# Building a minibinder against a DODA-type dioxygenase

The target is a DODA-type extradiol aromatic ring-opening family dioxygenase from Gammaproteobacteria, possibly one domain of it.

Target sequence: MKHSPNILFISHGGGPMTLLGDEGHKEMVNCLQDIATKIIKPSAIIVVSAHWEETLPTITSGDKPSLIYDYYGFPQESYEIEYPCVGDPQLAEQIYNLLESAGIDANLNEQRGFDHGLFVPLKIMYPNADIPCVQLSLVNSLDPD

Starting minibinder, the first template: MSILLIIVSSRRFYRMLLSDDDGDEEEAVKAILEALPSIDGVDVKKNVKTIKLLLKMVLEKNDDDDNDN

Here is the predicted structure of the unmutated complex.
């Protein structure tokens, strides 16, 4: 029987290494693939990763976000990885409204693309890029105390 | 409509958490913020509040909703 989880915790390894066929990441690739076969495919995915921080919670709201290759020092092919999944502007707006109504100032960002915290693990789990995605930032503190 | 919230860590460890109730949700949020890479100035309280609201929305939409309007 397949599971229908509400939340999943995963890792993507070192930068794009799982996508480059690195032997040291083979077990992680197999695990992510196995997880994807064991859960019911969702209609949409919200991704939160440590690779994106803002002073306010910020939500990708573009309908066809680009990719951000937010790593360095890797082979050229890693900067040519494609993952053309669409965004979900309606879901992004629902998240925005939820946060604002709870007294949390938030931002929608139509132009921010998806970073590798999103596209690396999802390319392994859902290689067809056929599930709409939204990425949400973590919030850093500007309070010096 | 079924929504999945995925928390992605840059660390080399992972775990899968299946959560169908509120108690697991709060524990999961704390574990997320402790397991993500530590960055000076991360606002732990605001991130916990934001993620809890997100999980609540996800639970409500996945459970039984009629937002086909």
């Amino acid at each position: 029987m397949k599971h229908s989880p509400n939340i999943l915790f995963i890792s993507h390894g070192g930068g794009p290494m799982t996508l480059l066929g690195d032997e040291g990441h083979k077990e992680m690739v197999n695990c992510l693939q196995d997880i994807a076969t064991k859960i019911i495919k969702p209609s949409a995915i919200i991704v939160v990763s440590a690779h994106w921080e803002e002073t306010l919670p910020t939500i990708t709201s573009g309908d066809k976000p680009s990719l951000i290759y937010d790593y360095y020092g890797f082979p050229q092919e890693s900067y040519e990885i494609e993952y053309p999944c669409v965004g979900d502007p309606q879901l992004a707006e629902q998240i925005y409204n939820l946060l604002e109504s709870a007294g949390i100032d938030a931002n929608l960002n139509e132009q921010r693309g998806f970073d590798h915290g999103l596209f690396v693990p999802l390319k392994i789990m859902y290689p067809n890029a056929d599930i709409p995605c939204v990425q949400l930032s973590l919030v850093n503190s500007l309070d010096p105390d | 409509m079924s929504i999945l919230l995925i928390i992605v860590s840059s660390r080399r460890f992972y775990r899968m958490l299946l959560s169908d109730d509120d108690g697991d949700e709060e524990e999961a949020v704390k574990a997320i913020l402790e397991a993500l890479p530590s960055i000076d100035g991360v606002d732990v309280k605001k991130n916990v509040k934001t993620i809890k609201l997100l999980l609540k929305m996800v639970l409500e939409k996945n459970d039984d909703d009629d937002n086909d309007n």

Every structure and outcome below is computed: a structure prediction model's interface score, not a laboratory assay, decides how each design is judged.

## 1. Y14F + K49W + L54F + N62L

In the template, Y14 (strand 2) only grazes target F9 and I35. Three replacements fall in helix 2, where K49 lies against target I104, L54 sits between I95 and L136, and N62 hydrogen-bonds to N6.

The predicted binding outcome for this set, with the template as the point of comparison, is a large loss, so the template stands. The model settles on no reliable placement, so there are no new contacts to read. The added aromatic bulk at 49 and 54 may fit poorly, but no single replacement can be blamed.

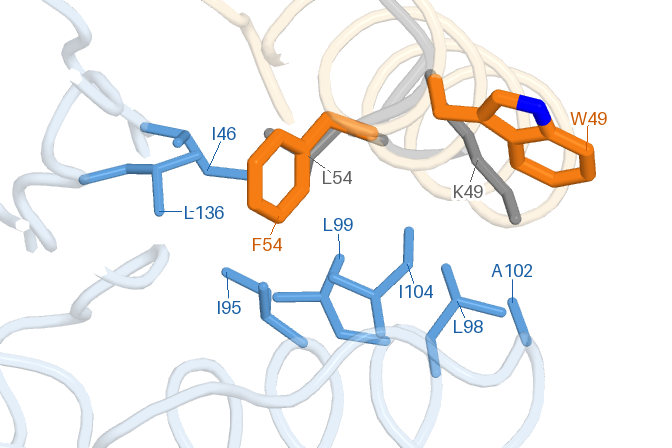
Close-up of L54F and K49W, with the old side chains gray, the new ones orange and target residues I46, I95, L98, L99, A102, I104 and L136 blue. Each close-up shows one of several predicted models, with close polar atoms joined by dashes; the discussion ignores those that don't recur across predictions.

## 2. I3L + R12K + L59F

I3 (strand 1) rests on target I46, R12 (loop) hovers near S11 and M28, and L59 (helix 2) leans on N6.

The binder bearing these replacements is predicted to engage the target about as tightly as the template does, and the template is kept. L3 now meets target A44 and L91 instead of I46, while K12 and F59 make only glancing contact with S11 and N6. Each replacement preserves charge or nonpolar character, which probably explains the small effect.

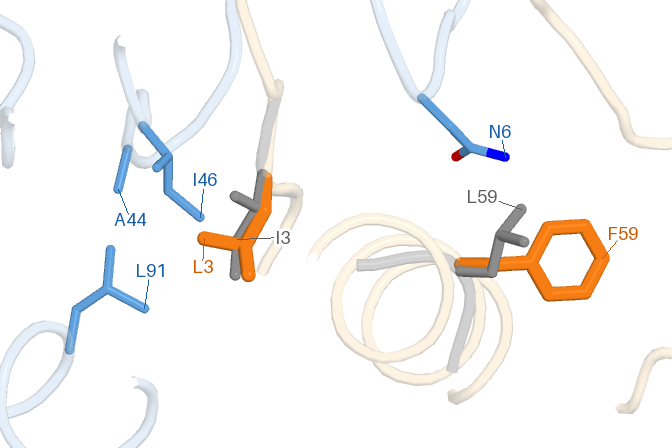
Close-up of I3L and L59F beside target residues N6, A44, I46 and L91.

## 3. V8I + I32V + N47S

V8 (strand 1) touches target I10, H12, S49, G117 and P121 and pairs with V48 through its backbone. I32 (helix 1) covers F9. N47 (helix 2) contacts L138 and V139, and its side chain hydrogen-bonds to the backbone of V139.

With these replacements, the complex is predicted to form about as readily as before; the template does not change. I8 loses G117 and P121 but keeps its pairing, and V32 still covers F9. S47 gives up the side-chain packing yet retains the hydrogen bond, perhaps because serine is also polar.

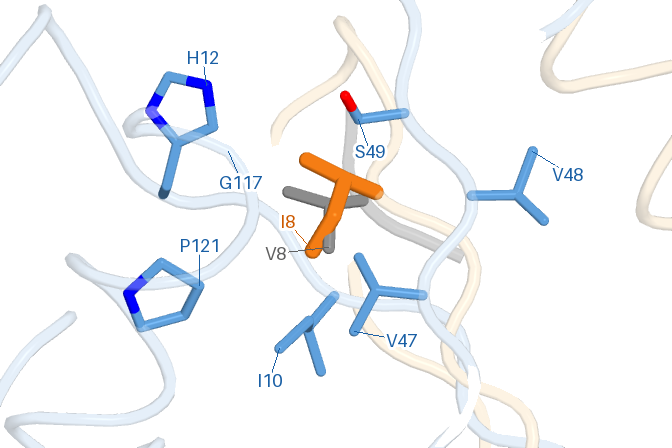
Close-up of V8I beside target residues I10, H12, V47, V48, S49, G117 and P121.

## 4. S10I + N47S

S10 (loop) makes only light contact with target S11. N47 has the same role as before: packing against L138 and V139, plus a hydrogen bond to the backbone of V139.

The predicted binding outcome for S10I + N47S, measured against the template, is a wash, and neither replacement is carried forward. I10 loosely approaches target S11, A50 and H51, and S47 again keeps its hydrogen bond. Position 10 probably sits too far out for its side chain to matter much.

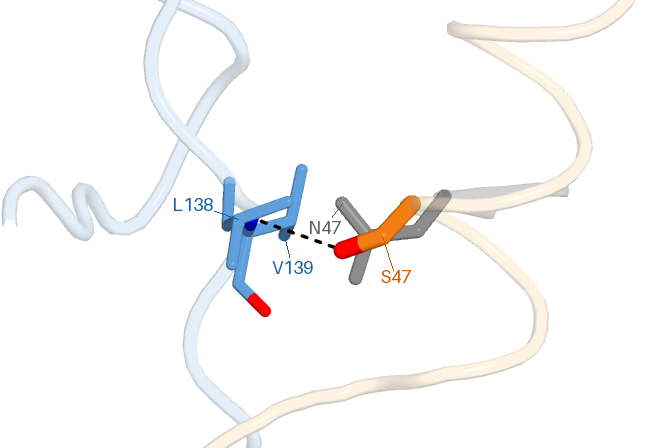
Close-up of N47S beside target residues L138 and V139.

## 5. S10I + Y14E

S10 brushes target S11, and Y14 brushes F9 and I35.

The binder bearing S10I + Y14E is predicted to engage the target about as tightly as the template does, which stays in place. I10 now settles against A50 and H51, E14 still skims F9, and the neighboring R11 loses its backbone hydrogen bond to S11. A charge at 14 may be tolerated because that side chain had little contact to lose.

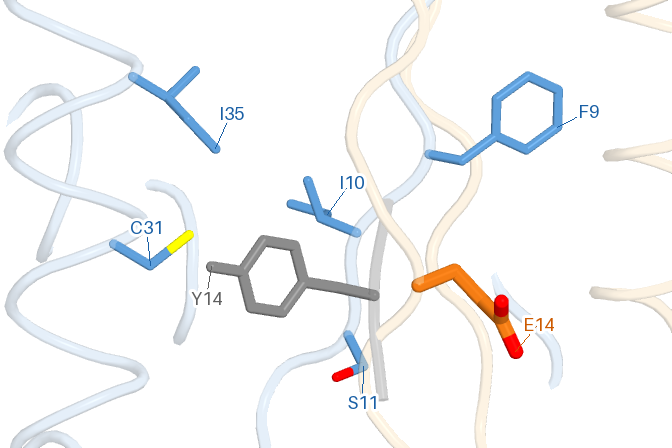
Close-up of Y14E beside target residues F9, I10, S11, C31 and I35.

## 6. S9A + L18N + K46F + L54Y

S9 (strand 1) pairs with target I10 and hydrogen-bonds to S11, both through its backbone. L18 (strand 2) covers H3 and P5, K46 (helix 2) lies along V139, and L54 fills the space by I95 and L136.

Upon these replacements, the complex is predicted to form far less readily, and the template is retained. Again the model offers no dependable pose, so the contacts cannot explain the result. Placing polar groups at the nonpolar positions 18 and 54 is a plausible cost, though the set does not separate them.

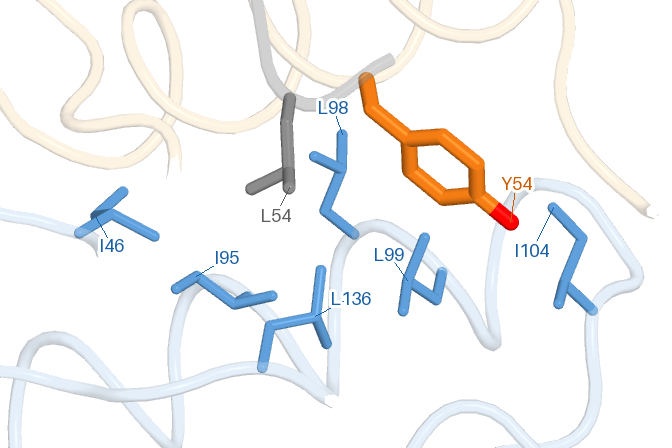
Close-up of L54Y, laid onto the earlier design's pose, beside target residues I46, I95, L98, L99, I104 and L136.

## 7. L5I + D20S

L5 (strand 1) pairs through its backbone with target N6 and L8, and its side chain meets I7 and I46. D20 (loop) has no steady contact.

The predicted binding outcome for L5I + D20S, set against the template, is a wash, so the template carries on. I5 reproduces every contact of L5, and S20 remains unengaged. Leucine and isoleucine are similar in size and equally nonpolar, which likely makes them interchangeable here.

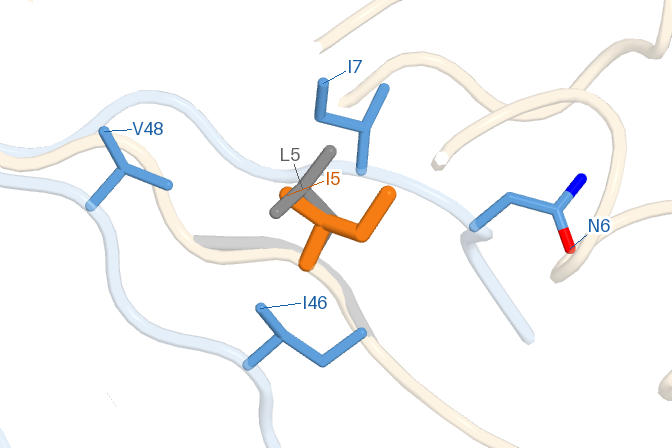
Close-up of L5I beside target residues N6, I7, I46 and V48.

## 8. L4W + I6V

L4 (strand 1) touches target P5, N6, I7, L8 and P42 and pairs with A44 and I46. I6, on the same strand, touches L8, I10 and I45 and pairs with I46 and V48.

The binder bearing L4W + I6V is predicted to engage the target less tightly than the template does, and the template remains. W4 trades N6 and I7 for I39, I45 and Y126, while V6 keeps all its contacts. Tryptophan's bulk may suit this position poorly even though it finds new neighbors.

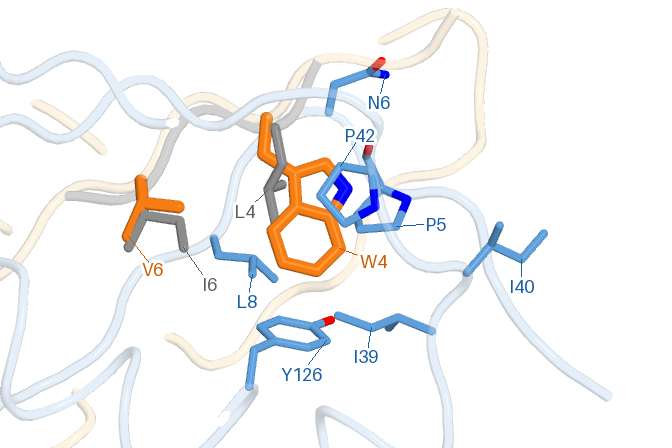
Close-up of L4W and I6V beside target residues P5, N6, L8, I39, I40, P42 and Y126.

## 9. L4E + Y14W + I32Y

L4 has the nonpolar neighbors and backbone pairing just described. Y14 grazes target F9 and I35, and I32 covers F9.

Upon these replacements, the complex is predicted to form less readily; the template is unchanged. E4 gains a hydrogen bond to Y126 but loses P5, N6 and I7. W14 drifts near S11 and M28, and Y32 stays on F9. A charge in the mostly nonpolar setting of position 4 is the likeliest problem.

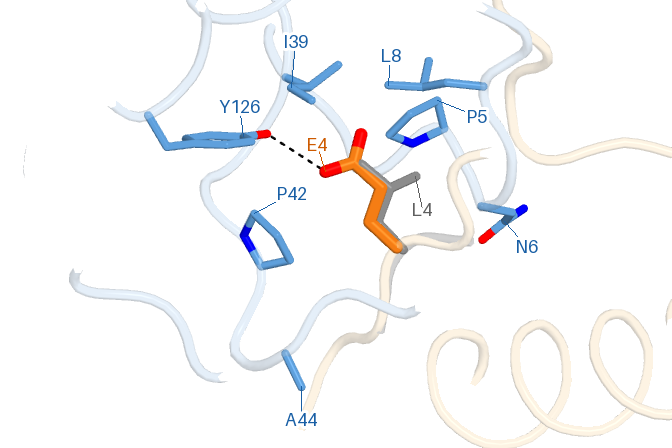
Close-up of L4E beside target residues P5, N6, L8, I39, P42, A44 and Y126.

## 10. S2R + V8I + R11G + A35F

S2 (strand 1) bonds to target S43 and A44 through its backbone. V8 has the contacts described earlier, R11 (loop) makes a backbone hydrogen bond to S11, and A35 (helix 1) has no steady contact.

The predicted binding outcome for this set, with the template as the point of comparison, is a gain. All four replacements join the template. R2 keeps the backbone bonds and adds hydrogen bonds to N6 and the backbone of S4. I8 loses only P121, G11 keeps its bond, and F35 remains unengaged. Arginine's long, polar side chain may help, but the gain belongs to the set.

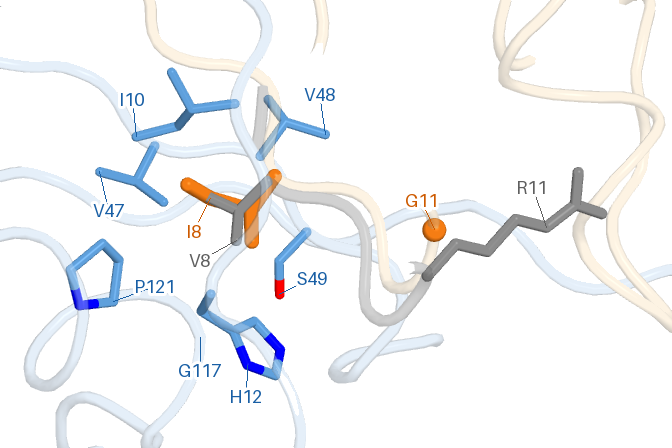
Close-up of V8I and R11G beside target residues I10, H12, V47, V48, S49, G117 and P121.

## 11. L17E + L18F + D43E

In the new template, L17 (strand 2) pairs with target I7 and packs against I7 and F9. L18 covers H3 and P5, and D43 (loop) pairs with V139 through its backbone.

The binder bearing these replacements is predicted to engage the target less tightly than the template does, so none is kept. E17 retains only F9, F18 shifts to P5, L8 and I39, and E43 touches V139 and S141 without the backbone pairing. The charge at 17, facing nonpolar residues, is a likely cost.

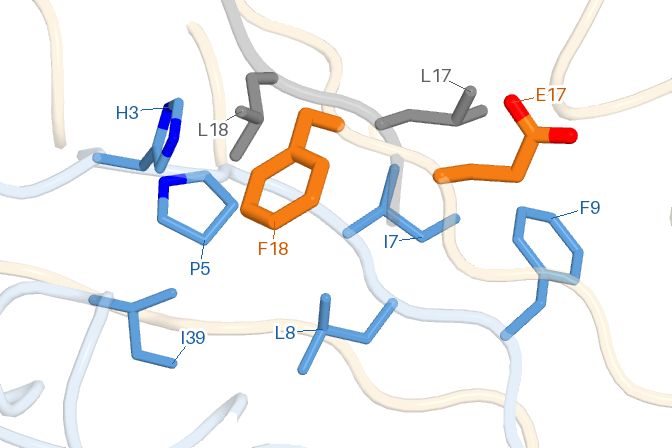
Close-up of L18F and L17E beside target residues H3, P5, I7, L8, F9 and I39.

## 12. R12K + R15S + N47M + L53K

R12 has no steady contact, and R15 (strand 2) pairs with target F9 through its backbone. N47 holds L138 and V139 as before, and L53 (helix 2) sits on A102.

Upon these replacements, the complex is predicted to form less readily, and the template holds. K12 skims S11, S15 loses its pairing, M47 keeps its packing but not its hydrogen bond, and K53 lies by L98 and A102. A charged lysine beside those nonpolar residues may be unfavorable, though the other changes could contribute.

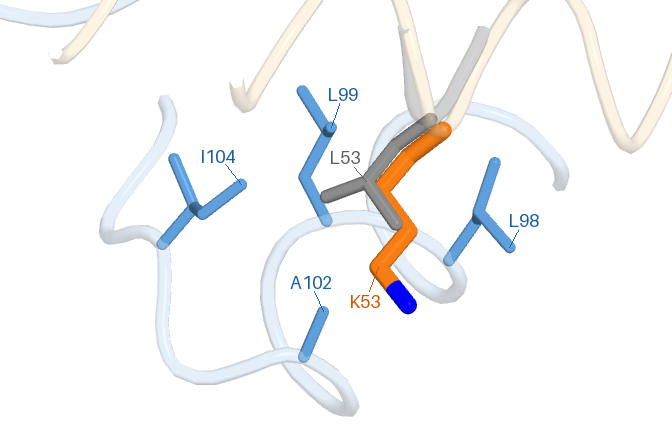
Close-up of L53K beside target residues L98, L99, A102 and I104.

## 13. R15I + L18F + D20L

R15 pairs with target F9, L18 covers H3 and P5, and D20 lightly meets N6.

The predicted binding outcome for R15I + L18F + D20L, relative to the template, is a gain, and all three are carried forward. I15 reaches C31, L32 and I35. F18 pairs with N6 and I7 and packs against I7 and F9, while L20 contacts N6 and I7 and adds a backbone hydrogen bond to N6. More nonpolar surface against nonpolar neighbors probably helps, though the shares are unknown.

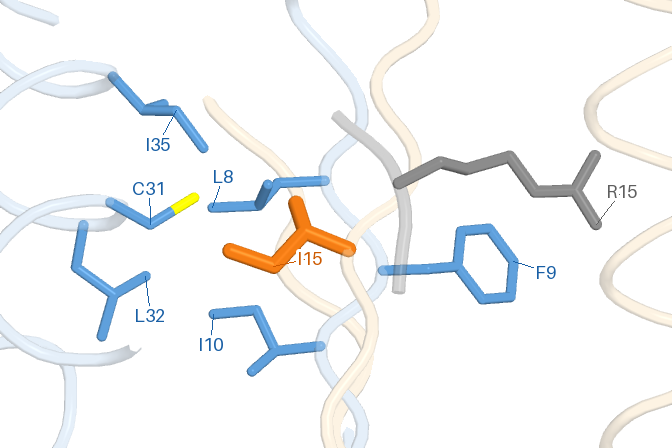
Close-up of R15I, with the old binder laid onto the new pose, beside target residues L8, F9, I10, C31, L32 and I35.

## 14. S9Q + D22Q

S9 pairs with target I10 and H12. D22 (loop) contacts M1, K2 and H3, and its side chain hydrogen-bonds to H3 and to the backbone of K2 and H3.

The binder bearing S9Q + D22Q is predicted to engage the target less tightly than the template does, and the template stays. Q9 keeps its pairing and adds S11, but Q22 loses all steady contact. Glutamine lacks aspartate's negative charge, which probably suits the surroundings of the target's K2.

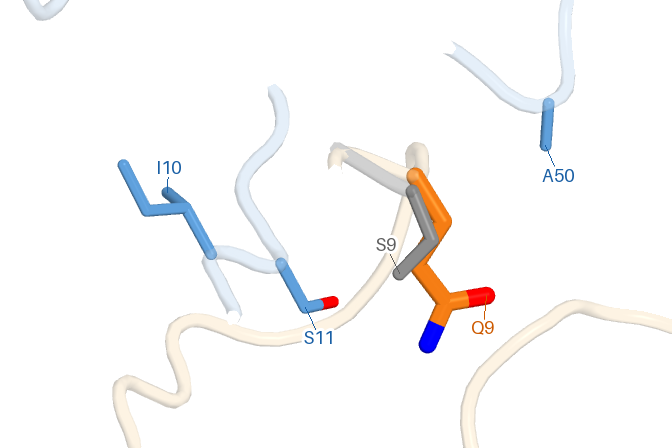
Close-up of S9Q beside target residues I10, S11 and A50.

## 15. L4V + F35D + M57I

L4 now touches target N6 and P42 and pairs with A44 and I46. F35 has come to rest on F9, and M57 (helix 2) meets Q94, I95 and L98.

Upon these replacements, the complex is predicted to form less readily, leaving the template as it was. V4 keeps its predecessor's contacts, D35 still lies by F9, and I57 loses Q94. Nearby, S9 and G11 lose backbone pairing with H12. A charge beside nonpolar F9 may be the main cost, but this is not isolated.

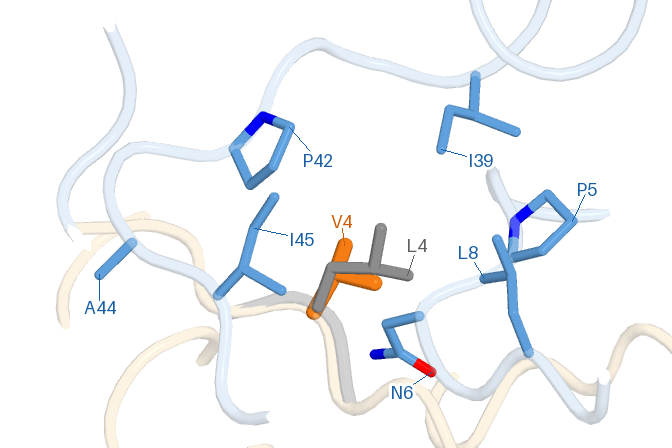
Close-up of L4V beside target residues P5, N6, L8, I39, P42, A44 and I45.

## 16. I39V + K49R

I39 (loop) rests on target A50, and K49 (helix 2) on I104.

The predicted binding outcome for I39V + K49R, compared with the template, is a gain, and both replacements are adopted. V39 touches L138 as well as A50. R49 stays on I104 and hydrogen-bonds to the backbone of A102. Arginine keeps the positive charge while offering more hydrogen-bonding capacity, a possible reason for part of the gain.

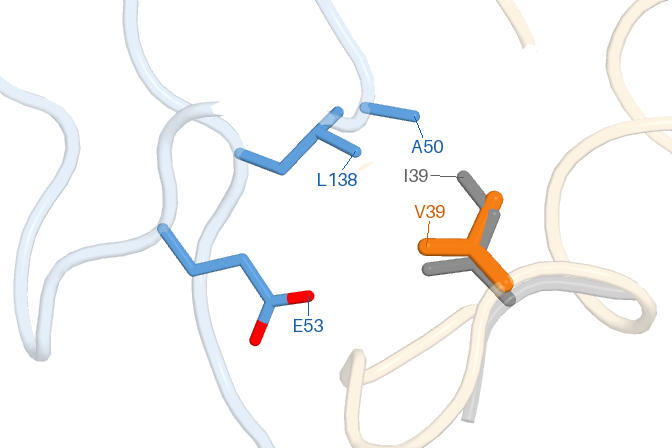
Close-up of I39V beside target residues A50, E53 and L138.

## The best design

The last template is the overall best, predicted to be far better than the starting design. It carries S2R, V8I, R11G, R15I, L18F, D20L, A35F, I39V and K49R.

Best design: MRILLIIISSGRFYIMLFSLDDGDEEEAVKAILEFLPSVDGVDVKKNVRTIKLLLKMVLEKNDDDDNDN

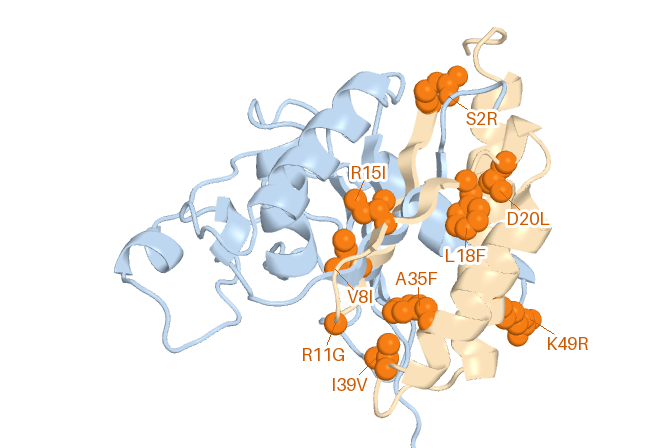
The whole complex, with the target pale blue, the binder pale orange and the side chains that differ from the start shown as orange spheres.

## What this target wants from a binder

The predictions favor a nonpolar strand 1, with binder residues 3 to 8 pairing along target strands N6–I10 and A44–V48. Similar nonpolar side chains seem interchangeable at 3, 5 and 8. Position 4 looks stricter: tryptophan, glutamate and valine each appear in a weaker design, always with other replacements, so leucine is the safer choice.

In strand 2 and the loop after it, nonpolar residues at 15, 17, 18 and 20 suit the surface around target N6, I7, F9 and I35. In helix 2, leucine fits at 53 and 54; both aromatic replacements at 54 belong to sets that fare far worse. Position 47 seems to need a small polar side chain that can bond to the backbone of V139, as asparagine and serine do. Arginine fits the best design at 2 and 49, as does aspartate at 22, near target K2.

What to avoid is charge against nonpolar patches, as at 4, 17, 35 and 53, and extra aromatic bulk at 4 or 54. Positions 10 and 14 appear forgiving. Because every design combines several replacements, these remain predicted tendencies, best tested one position at a time.